Mutations in a minibinder against a barstar domain-containing protein

The starting design is a 63-residue helical minibinder. Its target is an actinomycete barstar (barnase inhibitor) domain-containing protein, possibly just one domain of it. Nothing here is measured: all structures and effects on binding are computed.

Target sequence: MGCDIHGRVECRSGHGARDYDEDDWDCAIDLELLYHGRNYASFGCLFGVRNGWDCPPLAAGRGLPEDASTPTRRAFDDPDWHSPSWIGWDELQRADWDVKASGEDPPTRREVVLEDERWAPVWEVMRTLAGLYGDDHVRLVVWFDN

Starting binder: MSAKEEAQAYVDEVIENDGDVSFFELQKFLRKYGLSVEDLLEFIEEMAEHRKRKAAEKAAEKA

Predicted starting complex, target first:
């Protein structure tokens, strides 16, 4: 039985159409449109799921953000789904990509994540959104099923 | 009108009104009509360029 990643890319626009002092996360771009595949090593190195290489995860077990958008909250709506978490674009920019996994001649986090072309559309979308709204206004929210 | 032409018309209207892109609307084009991720990135980059142009215009007005 395989493990699938699901989730949404969220952003805070901060656009002046909202006159309250409070910004809401929105965008809610479905990860299914951007990521295809089961790179278990990357699920491990990013989120601590299927972490067979025992790579220190960047963002394991955080749950859904407390301020997740309504579409994101509604999307995480199956009791069999597990391991919700999230990571900000600002956190990805500051991550240590040279960390090595465990084992004999282990890959680095860079090799597992950044060199995997299946993730590239996700990073391209997040980078472009961060150019519009700021590095701390973009995040990837994920969860998994088997 | 094709889904890409509809998405472009939406983006053009947002630009004309000095607005910001609704990714919820763009996602509808991706999901319902099968636009590619490369199309999505193209629209996002167009909006980023629009935002840069507006910022430069505002800076020039203050000079």
């Amino acid at each position: 039985m395989g493990c699938d990643i699901h989730g949404r890319v969220e952003c805070r626009s901060g656009h002046g159409a909202r006159d309250y002092d409070e910004d809401d996360w929105d965008c809610a771009i479905d990860l299914e449109l951007l990521y295809h595949g089961r790179n278990y090593a990357s699920f491990g190195c990013l989120f601590g799921v299927r972490n067979g290489w025992d790579c220190p995860p960047l963002a394991a077990g955080r749950g859904l953000p407390e301020d997740a958008s309504t579409p994101t909250r509604r999307a995480f709506d199956d009791p069999d789904w597990h391991s919700p978490s999230w990571i900000g674009w600002d956190e990805l920019q500051r991550a240590d990509w040279d960390v090595k996994a465990s084992g004999e001649d282990p890959p680095t986090r860079r090799e597992v994540v950044l060199e995997d072309e299946r993730w590239a559309p996700v990073w391209e979308v997040m980078r472009t959104l961060a150019g519009l709204y700021g590095d701390d206004h973009v995040r990837l929210v994920v969860w998994f099923d088997n | 009108m094709s889904a890409k032409e509809e998405a472009q018309a939406y983006v053009d209207e947002v630009i004309e009104n000095d607005g910001d892109v609704s990714f919820f609307e763009l996602q509808k084009f991706l999901r319902k009509y099968g636009l590619s991720v490369e199309d999505l990135l193209e629209f996002i980059e167009e909006m980023a360029e629009h935002r840069k142009r507006k910022a430069a215009e505002k800076a020039a007005e203050k000079a």

The binder lies against the target mainly through its second and third helices. From helix 2, Phe23 meets target Cys11, Leu129 and Tyr133, Gln27 hydrogen-bonds to the backbone of target Asp30, and Arg31 forms a salt bridge with that aspartate. Helix 3 follows the target helix bearing Glu124, Thr128 and Leu132. Each trial mutates the reference, meaning the best design so far, and is compared with it.

Trial 1. Should the binder carry Arg31Lys + Val37Ile, its predicted affinity holds steady. Lys31 rests against target Leu33, losing both the arginine's salt bridge to target Asp30 and its unfavorable proximity to target Arg8. The longer Ile37 keeps target Leu34 and also reaches Pro121. Gains and losses may cancel, and the reference stays.

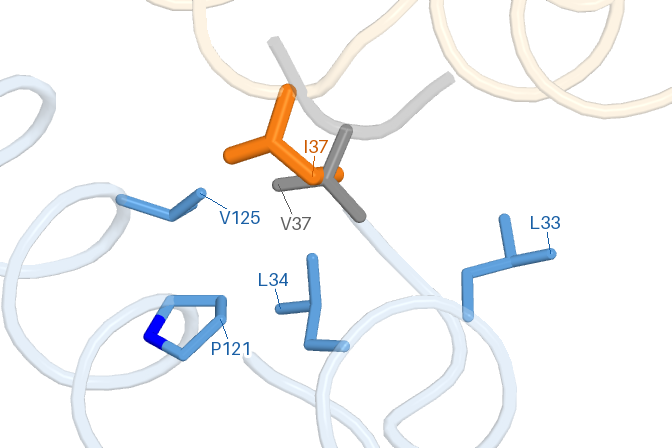
Val37Ile near target Leu34 and Pro121, with the old side chain gray, the new one orange and target residues blue. These views use one predicted model apiece and draw its polar contacts as dashes; the text goes by what most predictions agree on, which may be fewer bonds.

Trial 2. The Phe24Glu + Arg31Lys variant is predicted to bind about as well as the reference. Phe24 only grazes target Cys27 and Pro71, so there may be little to lose. The variant cannot be placed reliably, however, and is not kept.

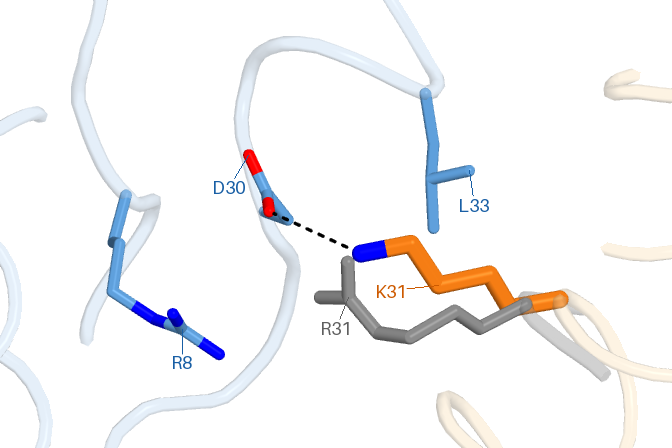
Arg31Lys with target Arg8, Asp30 and Leu33.

Trial 3. Modelling suggests that Phe24Glu + Val37Ile enhances recognition of the target. Glu24 brushes target Pro71, while Ile37 shifts from target Leu34 to Pro121. Binder Leu40 and Ile44 now reach target Ile29, and binder Arg51 gains a salt bridge to target Asp26. Better seating of helix 3 may explain the gain, though neither mutation is isolated. This variant becomes the reference.

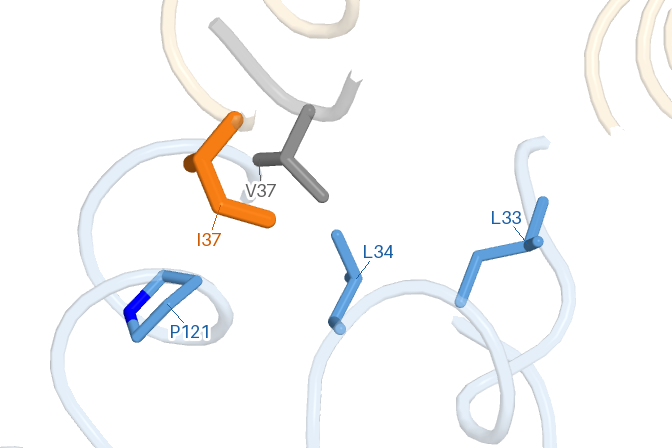
Val37Ile with target Leu33, Leu34 and Pro121.

Trial 4. For Gln27Phe + Ala55Glu, predicted binding deteriorates. In the reference, Gln27 hydrogen-bonds to the backbone of target Ala28 and Asp30, which a phenyl ring cannot do, and Ala55 touches target Arg18. The variant's placement is uncertain, so the lost bonds are only a plausible cause.

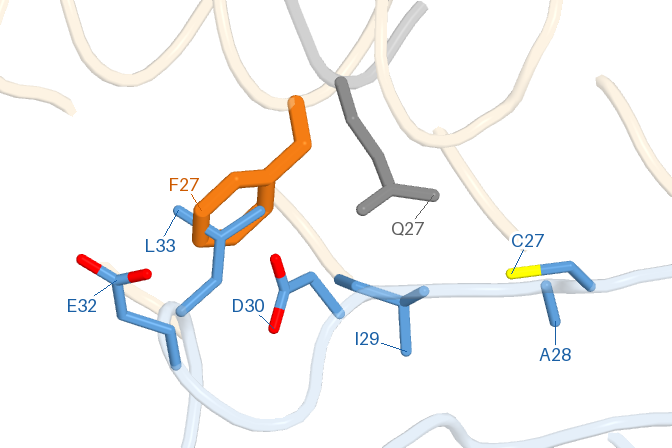
Gln27Phe, laid onto the earlier pose, with target Ala28, Ile29 and Asp30.

Trial 5. The Phe23Tyr + Arg31Met variant looks like a worse binder in the model. Phe23 lies against target Cys11 and the Asp26–Ala28 strand, where an added hydroxyl may fit poorly. Methionine cannot replace the salt bridges from Arg31 to target Asp30 and Glu32. No dependable pose is available to check either explanation.

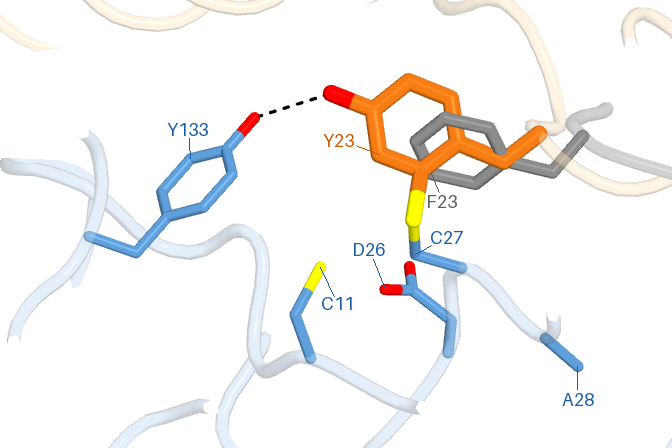
Phe23Tyr with target Cys11, Asp26, Cys27 and Ala28.

Trial 6. Following Glu45Lys + Lys52Leu, the binder is expected to bind far more tightly. Position 45 still touches target Thr128, now with a positive charge that may suit this acidic target. Leu52 gives up the lysine's hydrogen bond to the backbone of target Leu132 but nestles among target Ser13, Leu132 and Tyr133, probably covering nonpolar surface better. Both mutations enter the reference.

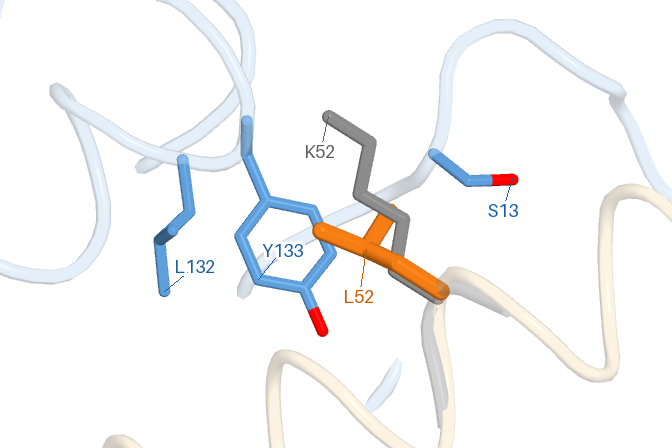
Lys52Leu with target Ser13, Leu132 and Tyr133.

Trial 7. With Leu40Phe + Ala48Pro, predicted affinity falls sharply. Phe40 reaches target Ile29 and position 48 moves from target Tyr133 to Leu132, but the whole pose shifts. Binder Ile37, Ile44 and Glu49 lose target Pro121, Ile29 and Leu132, respectively. Proline lacks the amide hydrogen a helix needs and may distort helix 3.

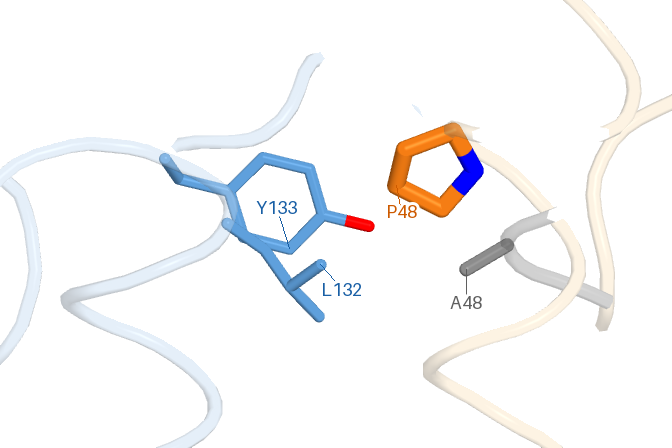
Ala48Pro with target Leu132 and Tyr133, the old binder laid onto the new pose.

Trial 8. The Glu24Tyr + Lys62Met variant is predicted to bind much worse. Tyr24 leaves target Pro71 for Arg8 and Cys27, forming a backbone hydrogen bond with the latter. Met62 loses the lysine's salt bridge to target Asp19 and its contact with Arg18. Binder Phe23, Glu49 and Leu52 also shed contacts, and the losses apparently outweigh the gains.

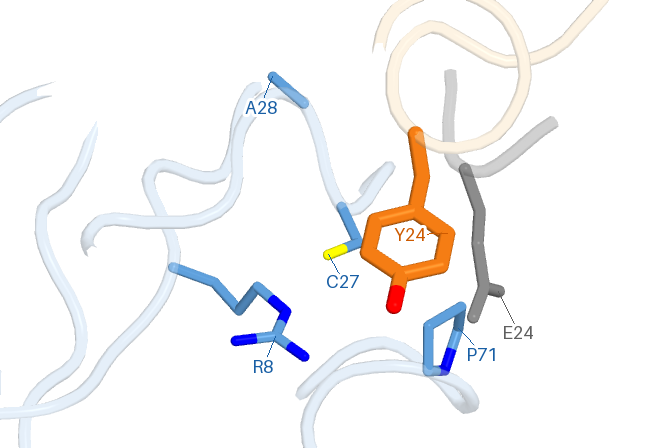
Glu24Tyr with target Arg8, Cys27 and Pro71.

Trial 9. Modelling suggests that Phe23Leu + Lys52's successor mutation, Leu52Gly, greatly hinders recognition. Leucine offers the target's Asp26–Ala28 strand less surface than phenylalanine. Glycine removes the side chain that meets target Leu132 and Tyr133, and also tends to loosen helices. Either could matter, and the variant finds no reliable position.

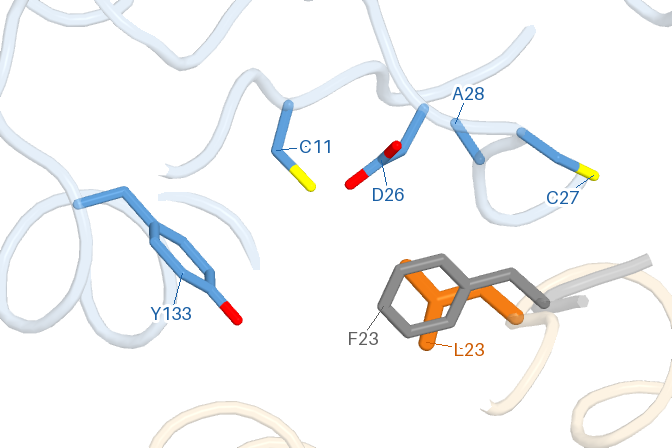
Phe23Leu with target Asp26, Cys27, Ala28 and Tyr133.

Trial 10. For Lys45Phe + Ala48Phe, computed binding deteriorates severely. The reference holds Lys45 against target Thr128 and the small Ala48 against target Tyr133. Two rings may crowd this face of the helix, although the new pose is too uncertain to show it.

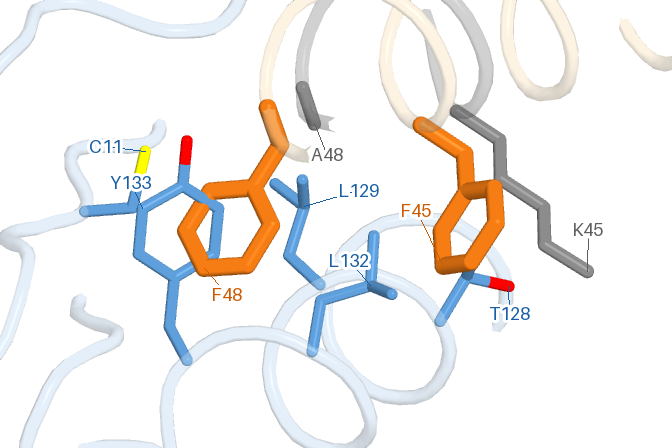
Ala48Phe and Lys45Phe, laid onto the earlier pose, with target Thr128, Leu132 and Tyr133.

Trial 11. The Glu24Met + Lys45Arg + Arg51Glu + Lys62Thr variant looks like a weaker binder in the prediction. Met24 adds target Cys27, and Arg45 keeps target Thr128. Glu51 hydrogen-bonds to target Tyr133 but places a negative charge beside target Asp26, its former salt-bridge partner. Thr62 loses target Arg18 and Asp19. Poorer charge pairing is a likely cause.

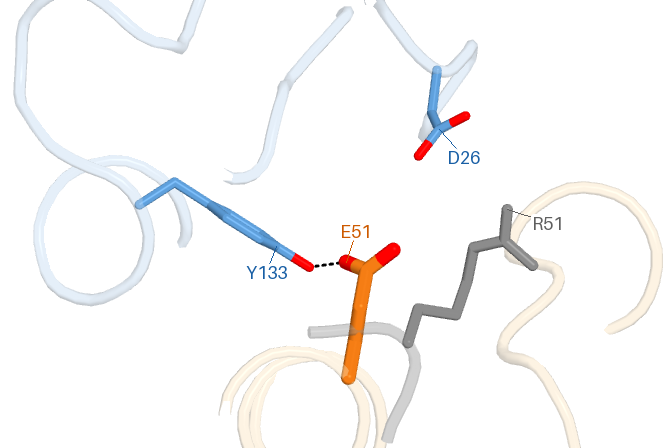
Arg51Glu with target Asp26 and Tyr133.

Trial 12. Following Glu24Phe + Gln27Leu, the binder is expected to bind far less tightly. Phe24 lies on target Asp30 instead of Pro71. Leu27 touches target Ile29 and Leu33 but cannot make the glutamine's backbone hydrogen bonds, and binder Arg31 loses its salt bridge to target Asp30. Nonpolar contact seems a poor substitute along this strand.

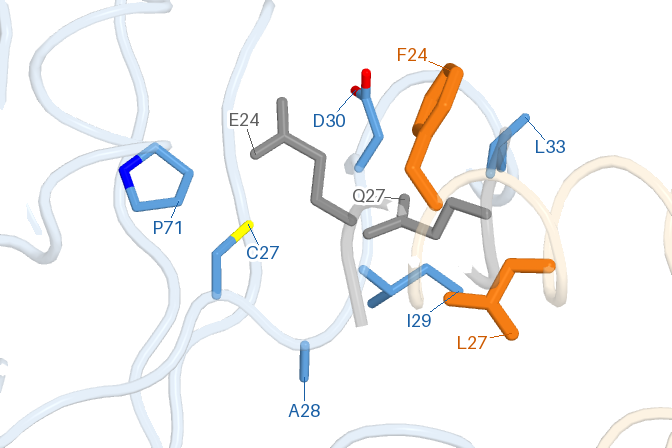
Gln27Leu and Glu24Phe with target Ala28, Ile29, Asp30 and Leu33.

Trial 13. Should the binder carry Ala56Ile + Lys58Arg, its predicted affinity drops steeply. Ile56 touches target His15 as the alanine does, while Arg58 only skims target Glu22, losing the lysine's salt bridge. These modest changes do not readily explain so large a drop.

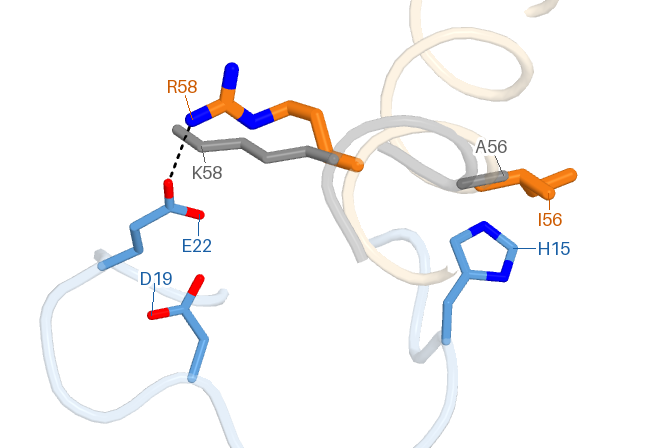
Lys58Arg and Ala56Ile with target His15, Asp19 and Glu22.

Trial 14. The Gln27Glu + Arg31Lys + Glu49Asp + Lys58Ser variant is predicted to bind far worse. Glu27 gains a salt bridge to target Arg8, but loses the hydrogen bond to target Ala28 and sits near the like charge of target Asp30. Lys31 preserves both of the arginine's salt bridges. The shorter Asp49 hardly reaches target Leu132, and Ser58 loses target Glu22. Several losses may add up.

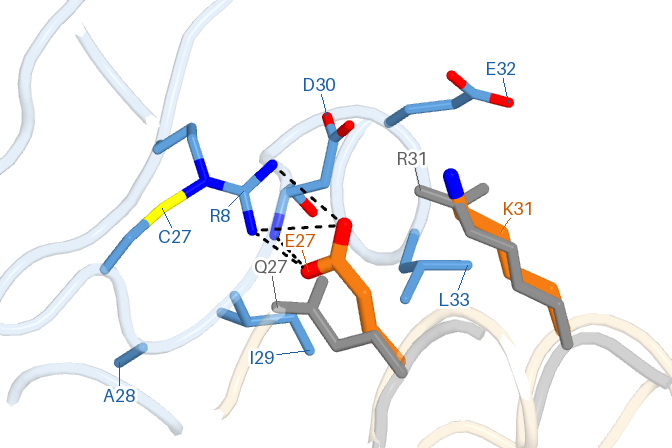
Gln27Glu and Arg31Lys with target Arg8, Asp30 and Glu32.

Trial 15. Modelling suggests that Gly19Lys + Ala63Gln enhances recognition. Neither loop position touches the target consistently, before or after, and binder Glu24 loses target Pro71. The contacts do not account for the gain. The variant becomes the reference.

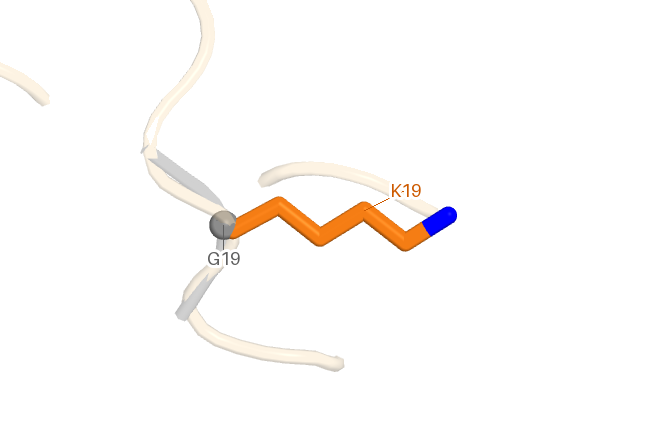
Gly19Lys, with no target residue close enough to be drawn.

Trial 16. For Arg31Ile + Ala48Met, predicted binding deteriorates greatly. Isoleucine cannot pair with target Asp30 and Glu32, and methionine may be too long for the alanine's place against target Tyr133. Both remain inferences, as the variant has no trustworthy pose.

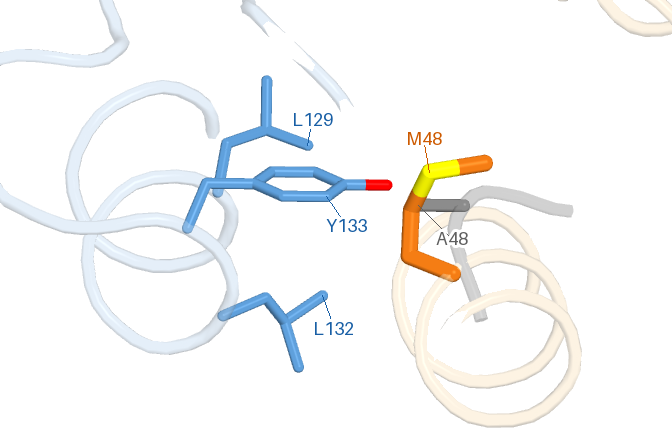
Ala48Met with target Leu129, Leu132 and Tyr133.

Trial 17. The Ser22Asp + Arg31Lys + Gly34Pro + Leu41Val variant looks like a better binder in the model. Asp22 and Pro34 lie in loops without lasting target contact. Lys31 keeps the salt bridge to target Asp30 but not Glu32. The smaller Val41 retains target Glu124 and Thr128 while releasing Val125. Binder Glu24, Ile44 and Ala55 gain target Pro71, Leu129 and His15, respectively, though Phe23 and Gln27 lose some contacts. Helix 3 may settle more closely, but no single mutation can be credited. All four are kept.

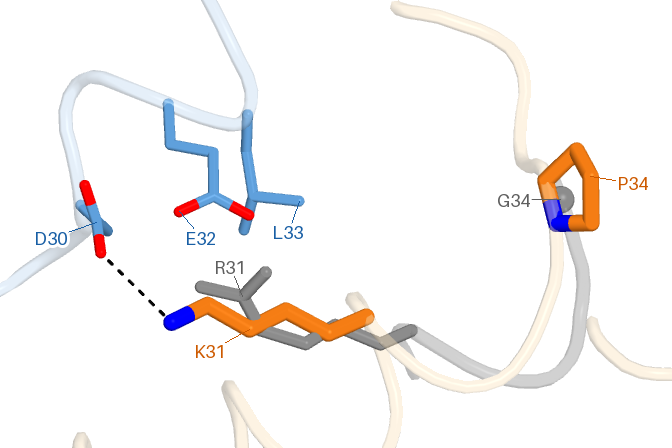
Arg31Lys and Gly34Pro with target Asp30, Glu32 and Leu33.

The trial 17 variant, which also carries the mutations of trials 3, 6 and 15, is the best overall. It is predicted to bind far better than the starting design, with a confidently modelled interface.

Final binder: MSAKEEAQAYVDEVIENDKDVDFEELQKFLKKYPLSIEDLVEFIKEMAEHRLRKAAEKAAEKQ

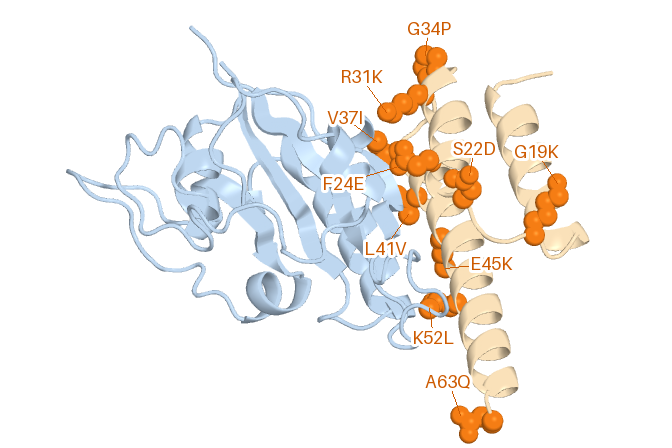
The final complex, with the target pale blue, the binder pale orange and side chains that differ from the start as orange spheres.

The predictions favor a binder that engages two surfaces, although the mutations always come in groups and single-position preferences are inferred. Along the target's Asp26–Asp30 strand, they favor phenylalanine at binder position 23, glutamine at 27 for backbone hydrogen bonding, and positive side chains at 31 and 51 facing target Asp30 and Asp26. Along the target's Pro121–Tyr133 helix, they favor aliphatic residues at binder positions 37, 41 and 44, lysine at 45, a small alanine at 48, glutamate at 49 and, at 52, a leucine against target Leu132 and Tyr133.

The predictions disfavor proline or bulk at binder position 48, nonpolar replacements at 27 and 31, and negative charges directly facing target Asp26 or Asp30. They also favor keeping glutamate over large nonpolar residues at 24, and retaining binder Lys58 and Lys62, which pair with target Glu22 and Asp19 in intermediate designs but not in the final interface.